# Side-chain preferences of a nanobody designed against a Nocardia SseB domain protein

A tryptophan on a β-strand, accompanied by leucine and isoleucine side chains, marks the site examined here on the SseB protein N-terminal domain-containing protein from Nocardia. The binder is a 120-residue nanobody (VHH). None of the designs was made or assayed, and all structures and effects on binding are computed.

Target sequence, possibly a single domain: MSDTDGRDTLRSEIHAFYAGFGQPEALQAAFRQAALFVPVTDEERVTISHLGGIDWLCAFTSIEEYARFMMTRGYLTEGGIEAEREYRYHTLSGWRLLDYAESRDQPTGVAVDIIGSTPMAFPPEVTE

Starting nanobody: EVQLAESGGGLVEPGGSLRLSCAASGRTIIDYPLGWGRQAPGKQRELVATIGLFGKARYVDSVKGRFTISRDNAKNTVYLQMNSLKPEDTAVYYCNATLRVMFGGTYDSWGQGTQVTVSS

Backbone model:
């Protein structure tokens, strides 16, 4: 199984956590290295979710997960022909996403494959 | 801002049934599994059931076969049908939205709670 973008490795580590066999260091390393699909709006703004006092940057391990999220949130409208508009996303590593999250004024983390069957959140670093 | 409002609690005899309802709202609430937790006197709050947007339900062992969670996505409402109630099910029941985090914890929002009392 070839994994030049790190997404398959990250999915495997997430599934290992859900199965009760996860290793935190391996999951964190896989996340930092993975090139994730990050949805953007027509105005080039990243997509945010919110829970527990934290803003969550939304990122995806596959086009399928990205498409499911976009359809569910209504970003890919079902208004007939407009439903064929081009999917807009960047590909960013988990470590770049964390760097961007750290630059924000609000406590911000990264939620991977949100709305999917095995979502996994990478919370903001604790500051002292 | 996530808001969760529970209803349906009450007093019931052992073996009886109750149905709890929770109205959930918030700009991004659709992103999260919804569920129910409970807290009995002197005990820690525990999740008892969760359900994702597409209907996948999960239960703790102590309620499997007796409780059924369901979700109405059009209304952002989650229900807990509780059958064959036992005195040990007595607790405050809280509606919940949750997100799993990498070190084995969760980030959660909880409602105000509704009392369920099972006694003769």
């Amino acid at each position: 199984m070839s994994d030049t973008d790190g997404r398959d490795t990250l999915r495997s580590e997430i599934h290992a956590f859900y199965a009760g066999f996860g290793q935190p260091e391996a999951l964190q390393a896989a996340f930092r290295q993975a090139a994730l699909f990050v949805p953007v709006t027509d105005e080039e703004r990243v997509t945010i979710s919110h829970l527990g006092g934290i803003d969550w940057l939304c990122a995806f391990t596959s086009i399928e997960e990205y498409a499911r999220f976009m359809m569910t949130r209504g970003y890919l409208t079902e208004g007939g022909i407009e439903a064929e508009r081009e999917y807009r996303y960047h590909t960013l590593s988990g470590w770049r996403l964390l760097d961007y999250a750290e630059s924000r004024d609000q406590p911000t983390g990264v939620a991977v494959d949100i709305i999917g069957s095995t979502p996994m959140a990478f919370p903001p670093e604790v500051t002292e | 801002e996530v808001q969760l409002a529970e209803s349906g609690g009450g007093l019931v005899e052992p073996g009886g049934s109750l149905r709890l309802s929770c109205a959930a709202s918030g700009r991004t609430i659709i992103d999260y599994p919804l569920g129910w937790g409970r807290q009995a006197p002197g005990k820690q709050r525990e999740l008892v059931a969760t359900i994702g947007l597409f209907g996948k339900a999960r239960y703790v062992d102590s309620v499997k076969g007796r409780f059924t969670i369901s979700r109405d996505n059009a209304k952002n409402t989650v229900y807990l049908q509780m059958n064959s109630l036992k005195p040990e099910d007595t607790a405050v029941y809280y509606c919940n939205a949750t997100l799993r985090v990498m070190f084995g914890g969760t980030y959660d929002s909880w409602g105000q709670g509704t009392q369920v009392t099972v006694s003769s």

Numbering runs sequentially along each chain and follows no antibody scheme. In the starting model, the nanobody's CDR1 loop spans the target's Ser49 strand and Arg73 helix, and CDR2 meets the same helix. CDR3 covers target Trp56 and pairs its backbone with that of target Ala121. Each design is built from, and compared with, the best design so far.

## The base of CDR3 and its counterpart in CDR2

Ala97Gly is predicted to weaken binding greatly. Binder Ala97 only grazes target Leu51, yet the glycine variant cannot be placed reliably on the target. So small a contact hardly explains the loss; glycine may instead loosen the base of CDR3.

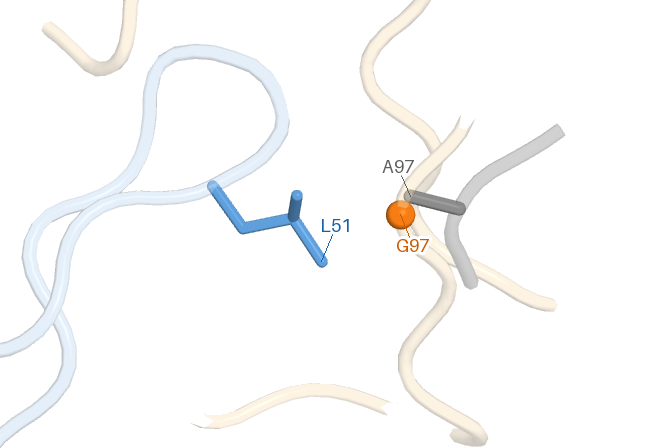
Ala97Gly beside target Leu51, with the old side chain in gray, the new residue in orange and the target in blue. Dashes in these pictures mark polar contacts in a single prediction; the discussion ignores those that don't recur across predictions.

Thr98Lys makes the nanobody much less likely to bind, by the model. The threonine also has only marginal contact with target Leu51, and no dependable complex emerges with lysine. A long, charged side chain may support the loop less well than a β-branched one.

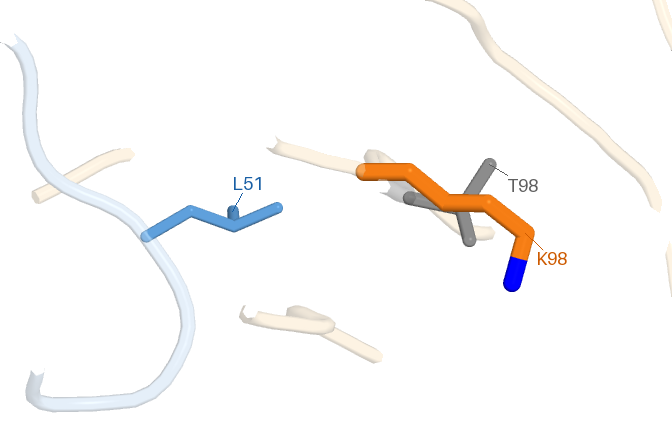
Thr98Lys, overlaid on the earlier design's pose, near target Leu51.

For Phe54Leu + Ala97Pro, predicted binding is far weaker. Binder Phe54 originally rests against target Arg68 and Ile115, whereas the variant's position is uncertain. Leucine offers less surface and proline restricts the backbone, so either could be responsible.

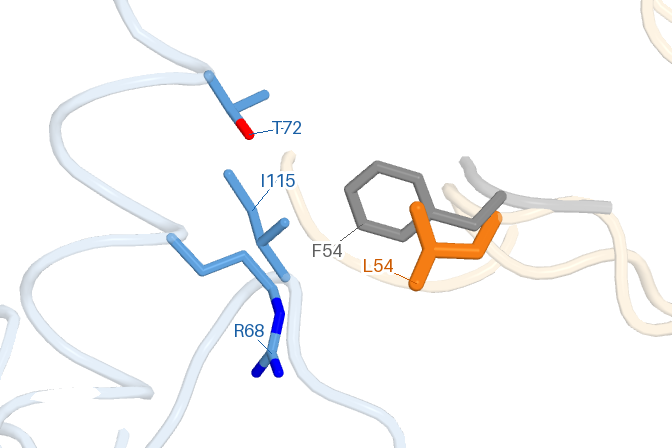
Phe54Leu, overlaid on the earlier design's pose, with target Arg68, Thr72 and Ile115.

## CDR1 against the Ser49 strand

Tyr32Phe is predicted to weaken binding sharply. Binder Tyr32 hydrogen-bonds to target Ser49 and the His50 backbone while lying against His50, Leu51 and Ile114. Phenylalanine lacks only the hydroxyl, yet the model finds no convincing placement, which suggests that those hydrogen bonds matter.

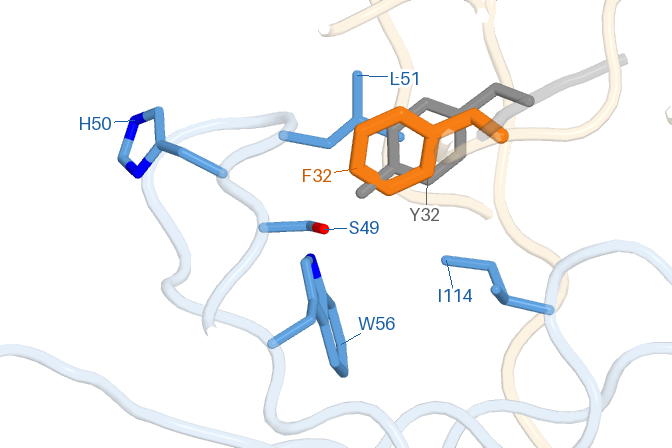
Tyr32Phe among target Ser49, His50, Leu51, Trp56 and Ile114.

With Tyr32Glu, the design is much less likely to bind, by the model, and its orientation is again unresolved. Glutamate can accept hydrogen bonds, but it brings a charge and no ring to a partly nonpolar surface. The position appears to need both ring and hydroxyl. The starting nanobody remains the best design so far.

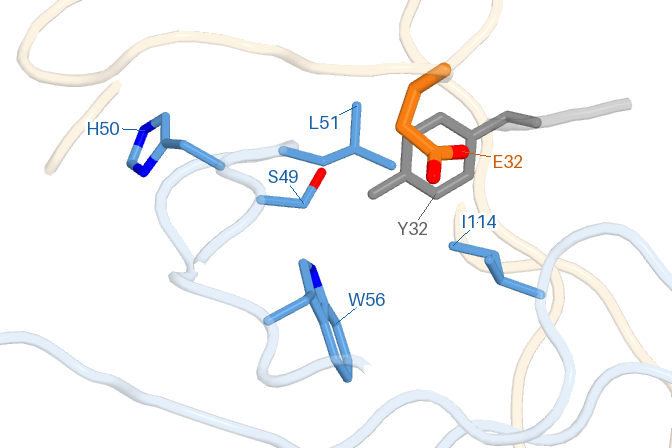
Tyr32Glu among target Ser49, His50, Leu51, Trp56 and Ile114.

## The periphery of CDR3

Phe103Tyr is predicted to strengthen binding. The phenylalanine has no persistent contact with the target, whereas tyrosine settles against target Pro123. Aromatic rings pair well with proline, and the hydroxyl may suit a partly exposed position. The substitution is carried forward.

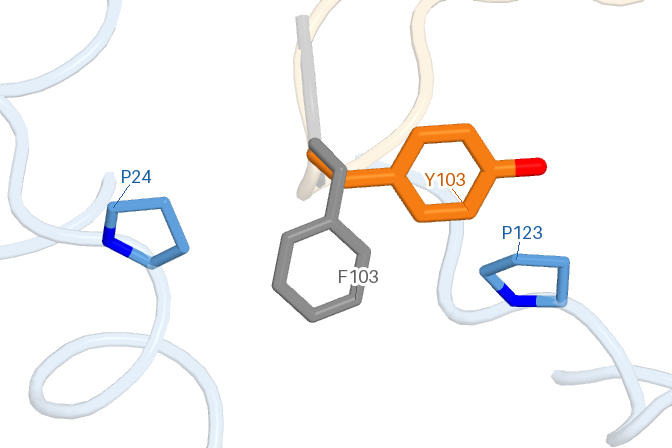
Phe103Tyr with target Pro24 and Pro123.

Asp108Glu lowers the modelled likelihood of binding and is not kept. Aspartate brushes target Leu51 and Gly52, while glutamate reaches only Gly52. Elsewhere, binder Leu53 leaves target Thr72, binder Met102 leaves target Leu27, and binder Ile30 and Leu53 pick up target Leu76. The longer side chain may shift how the nanobody sits.

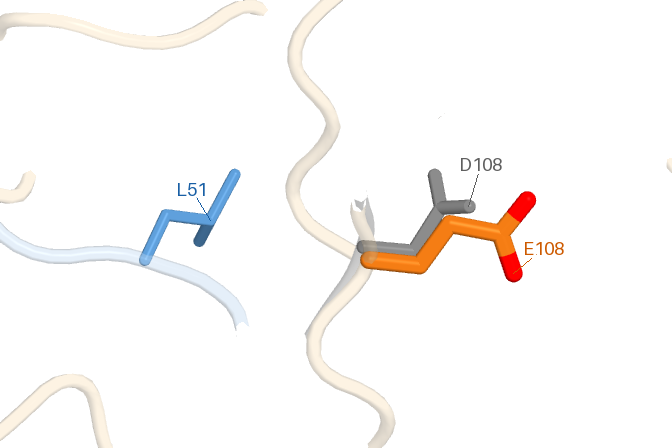
Asp108Glu beside target Leu51.

## The central residues of CDR1 and CDR3

Ile30Val + Arg100Ser is predicted to weaken binding severely. Beforehand, binder Ile30 touches target Thr72, and binder Arg100 lies against target Tyr18 while bonding through its backbone to Ala121. The variant yields no trustworthy complex. Both side chains become shorter and may lose contact, but their effects cannot be separated.

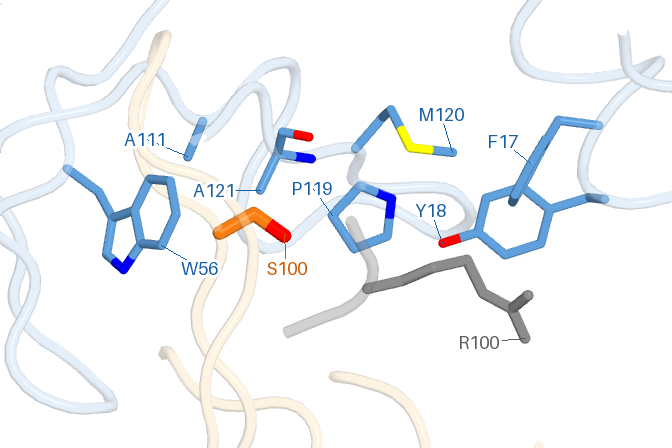
Arg100Ser, overlaid on the earlier design's pose, with target residues including Phe17, Tyr18 and Ala121.

By the model, Asp31Asn + Leu99Phe is far less likely to bind. Binder Asp31 forms a salt bridge with target Arg73 and a hydrogen bond to Ser49, while binder Leu99 fits against target Trp56 and Ala121. The variant has no well-defined binding mode. The lost charge, crowding by the larger ring, or both may be the cause.

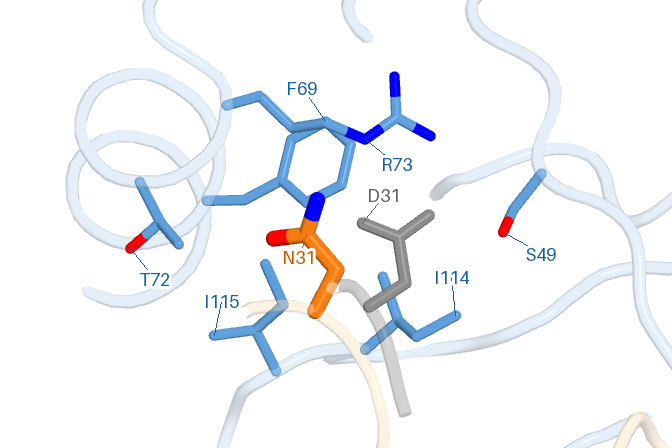
Asp31Asn, overlaid on the earlier design's pose, with target residues including Ser49, Arg73 and Ile114.

## CDR3 along the Ala121 strand

Tyr103Val causes a large drop in predicted binding. It removes the ring that meets target Pro123, and the nanobody can no longer be positioned with confidence. Since phenylalanine also supports a complex here, the loop probably prefers an aromatic residue to a short, β-branched one.

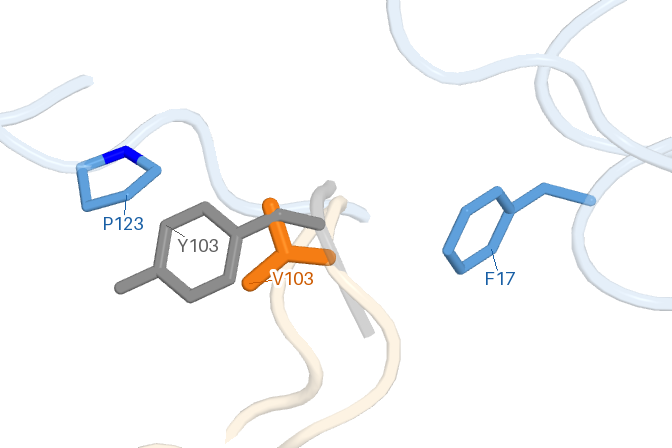
Tyr103Val with target Phe17 and Pro123.

Arg100Lys + Met102Trp is predicted to strengthen binding, and both substitutions are kept. Binder Lys100 retains target Tyr18 and adds Phe17. Binder Trp102 meets the same target residues as methionine (Pro24, Leu27, Gln28, Met120 and Phe122), and both positions keep their backbone bonds to target Ala121. Binder Val101 gains target Pro123 and binder Ile30 gains target Arg73, although binder Leu53 loses target Thr72. The indole may fill its largely nonpolar pocket better, but this design alone cannot assign the gain to either substitution.

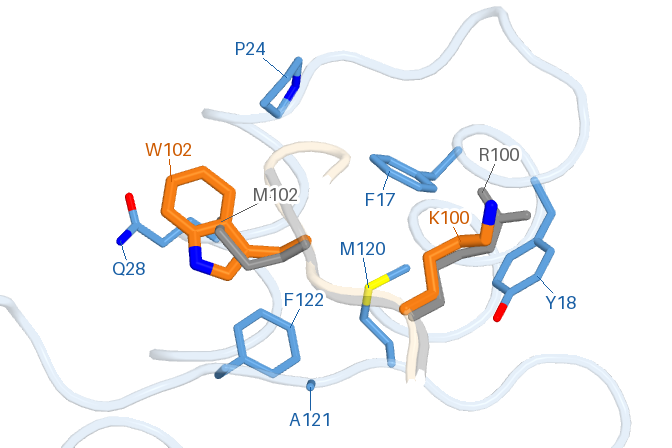
Arg100Lys + Met102Trp with target Phe17, Tyr18, Pro24, Gln28 and Met120 to Phe122.

## CDR2 at the Thr72 helix

Phe54Tyr makes the nanobody more likely to bind, by the model, and joins the best design so far. The ring stays against target Arg68 and Ile115, and a hydrogen bond to target Thr72 appears, plausibly accounting for the gain. Binder Leu53 also regains Thr72 and binder Leu99 reaches target Pro119, while binder Ile30 releases target Arg73.

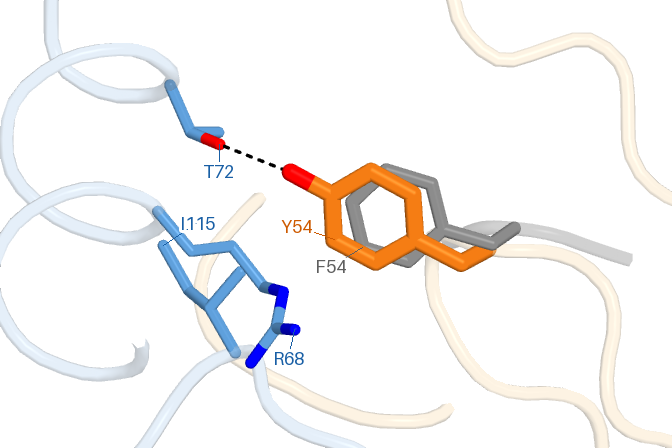
Phe54Tyr with target Arg68, Thr72 and Ile115.

## The pocket beside Phe122

Trp102Met is predicted to weaken binding greatly, so tryptophan stays. Methionine touches the same target residues and keeps the backbone bond, but binder Leu99 loses target Pro119 and binder Val101 loses target Pro123. This reversal isolates position 102 and suggests that tryptophan's bulk helps seat the neighbouring stretch of CDR3.

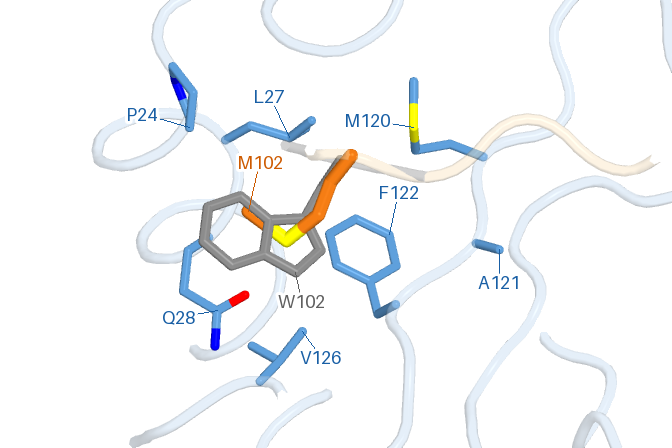
Trp102Met with target residues including Pro24, Leu27, Gln28, Met120 and Phe122.

## The surfaces around Arg73 and Trp56

Asp31Leu leaves the design much less likely to bind, by the model. Aspartate bonds to target Ser49 and Arg73, touches Ile114 and Ile115, and pairs its backbone with Ile115. Leucine trades all of this for contact with target Leu76. Other contacts rearrange, with binder Thr28 leaving target Ser49 and binder Ile30 leaving target Thr72. The aspartate's polar network probably holds CDR1 in register, and it is retained.

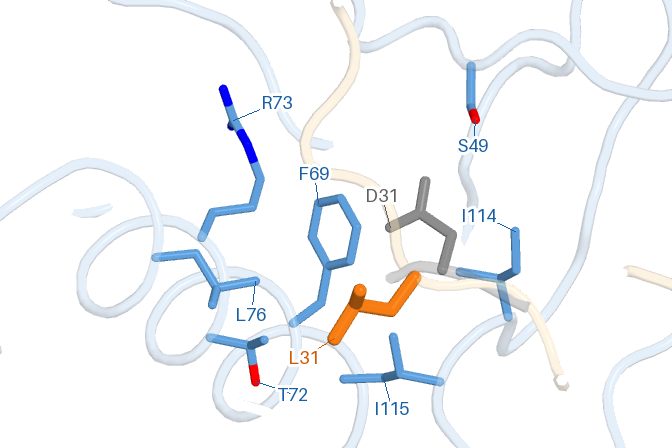
Asp31Leu with target residues including Ser49, Arg73, Leu76 and Ile115.

Tyr107Arg is predicted to weaken binding by a wide margin and is discarded. Tyrosine covers target Gly52, Ile54, Trp56 and Pro123. Arginine keeps Ile54 and Trp56 and forms a salt bridge with target Glu128, but binder Thr28 loses its packing against target Ser49 and its bond to the His50 backbone. The new charge pair apparently cannot replace a ring on this nonpolar patch.

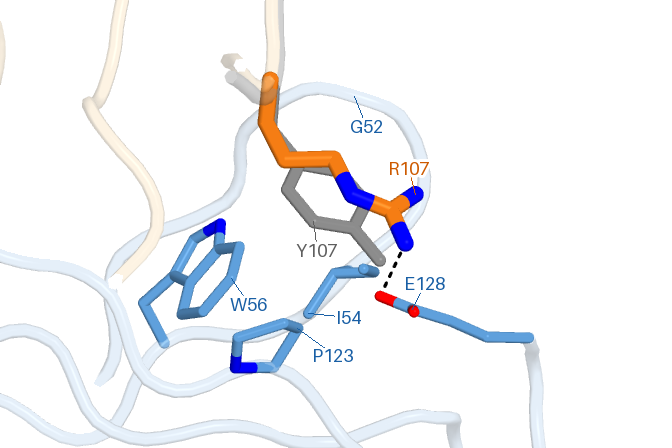
Tyr107Arg with target Gly52, Ile54, Trp56, Pro123 and Glu128.

## The whole interface

The best design overall carries Phe54Tyr + Arg100Lys + Met102Trp + Phe103Tyr. By the model, it is far more likely to bind than the starting nanobody, and its interface is predicted with confidence.

Final nanobody: EVQLAESGGGLVEPGGSLRLSCAASGRTIIDYPLGWGRQAPGKQRELVATIGLYGKARYVDSVKGRFTISRDNAKNTVYLQMNSLKPEDTAVYYCNATLKVWYGGTYDSWGQGTQVTVSS

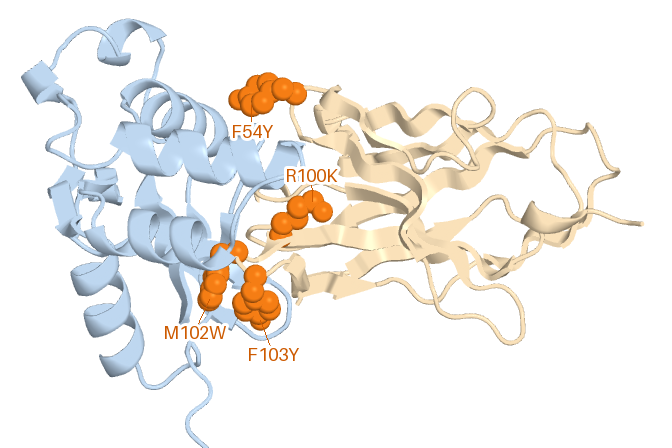
The final complex, with the target in pale blue, the binder in pale orange and the side chains that differ from the start as orange spheres.

The predictions favor a binder that combines specific polar bonds in CDR1 with aromatic packing in CDR3. In CDR1, they call for aspartate at 31, facing target Ser49 and Arg73, and tyrosine at 32, bonding to target Ser49 and His50. In CDR2, tyrosine at 54 adds a hydrogen bond to target Thr72 while preserving the ring's contacts.

In CDR3, they favor backbone pairing with target Ala121, tryptophan at 102 in the pocket beside target Phe122, tyrosine at 103 against target Pro123, and tyrosine at 107 over target Ile54 and Trp56. Leucine at 99 and a long basic side chain at 100 fit the model, although neither position is varied alone. The predictions argue against glycine at 97, lysine at 98, a longer acid at 108, a nonpolar replacement for Asp31, removing the hydroxyl of Tyr32, and exchanging the interface's aromatic rings for smaller or charged side chains.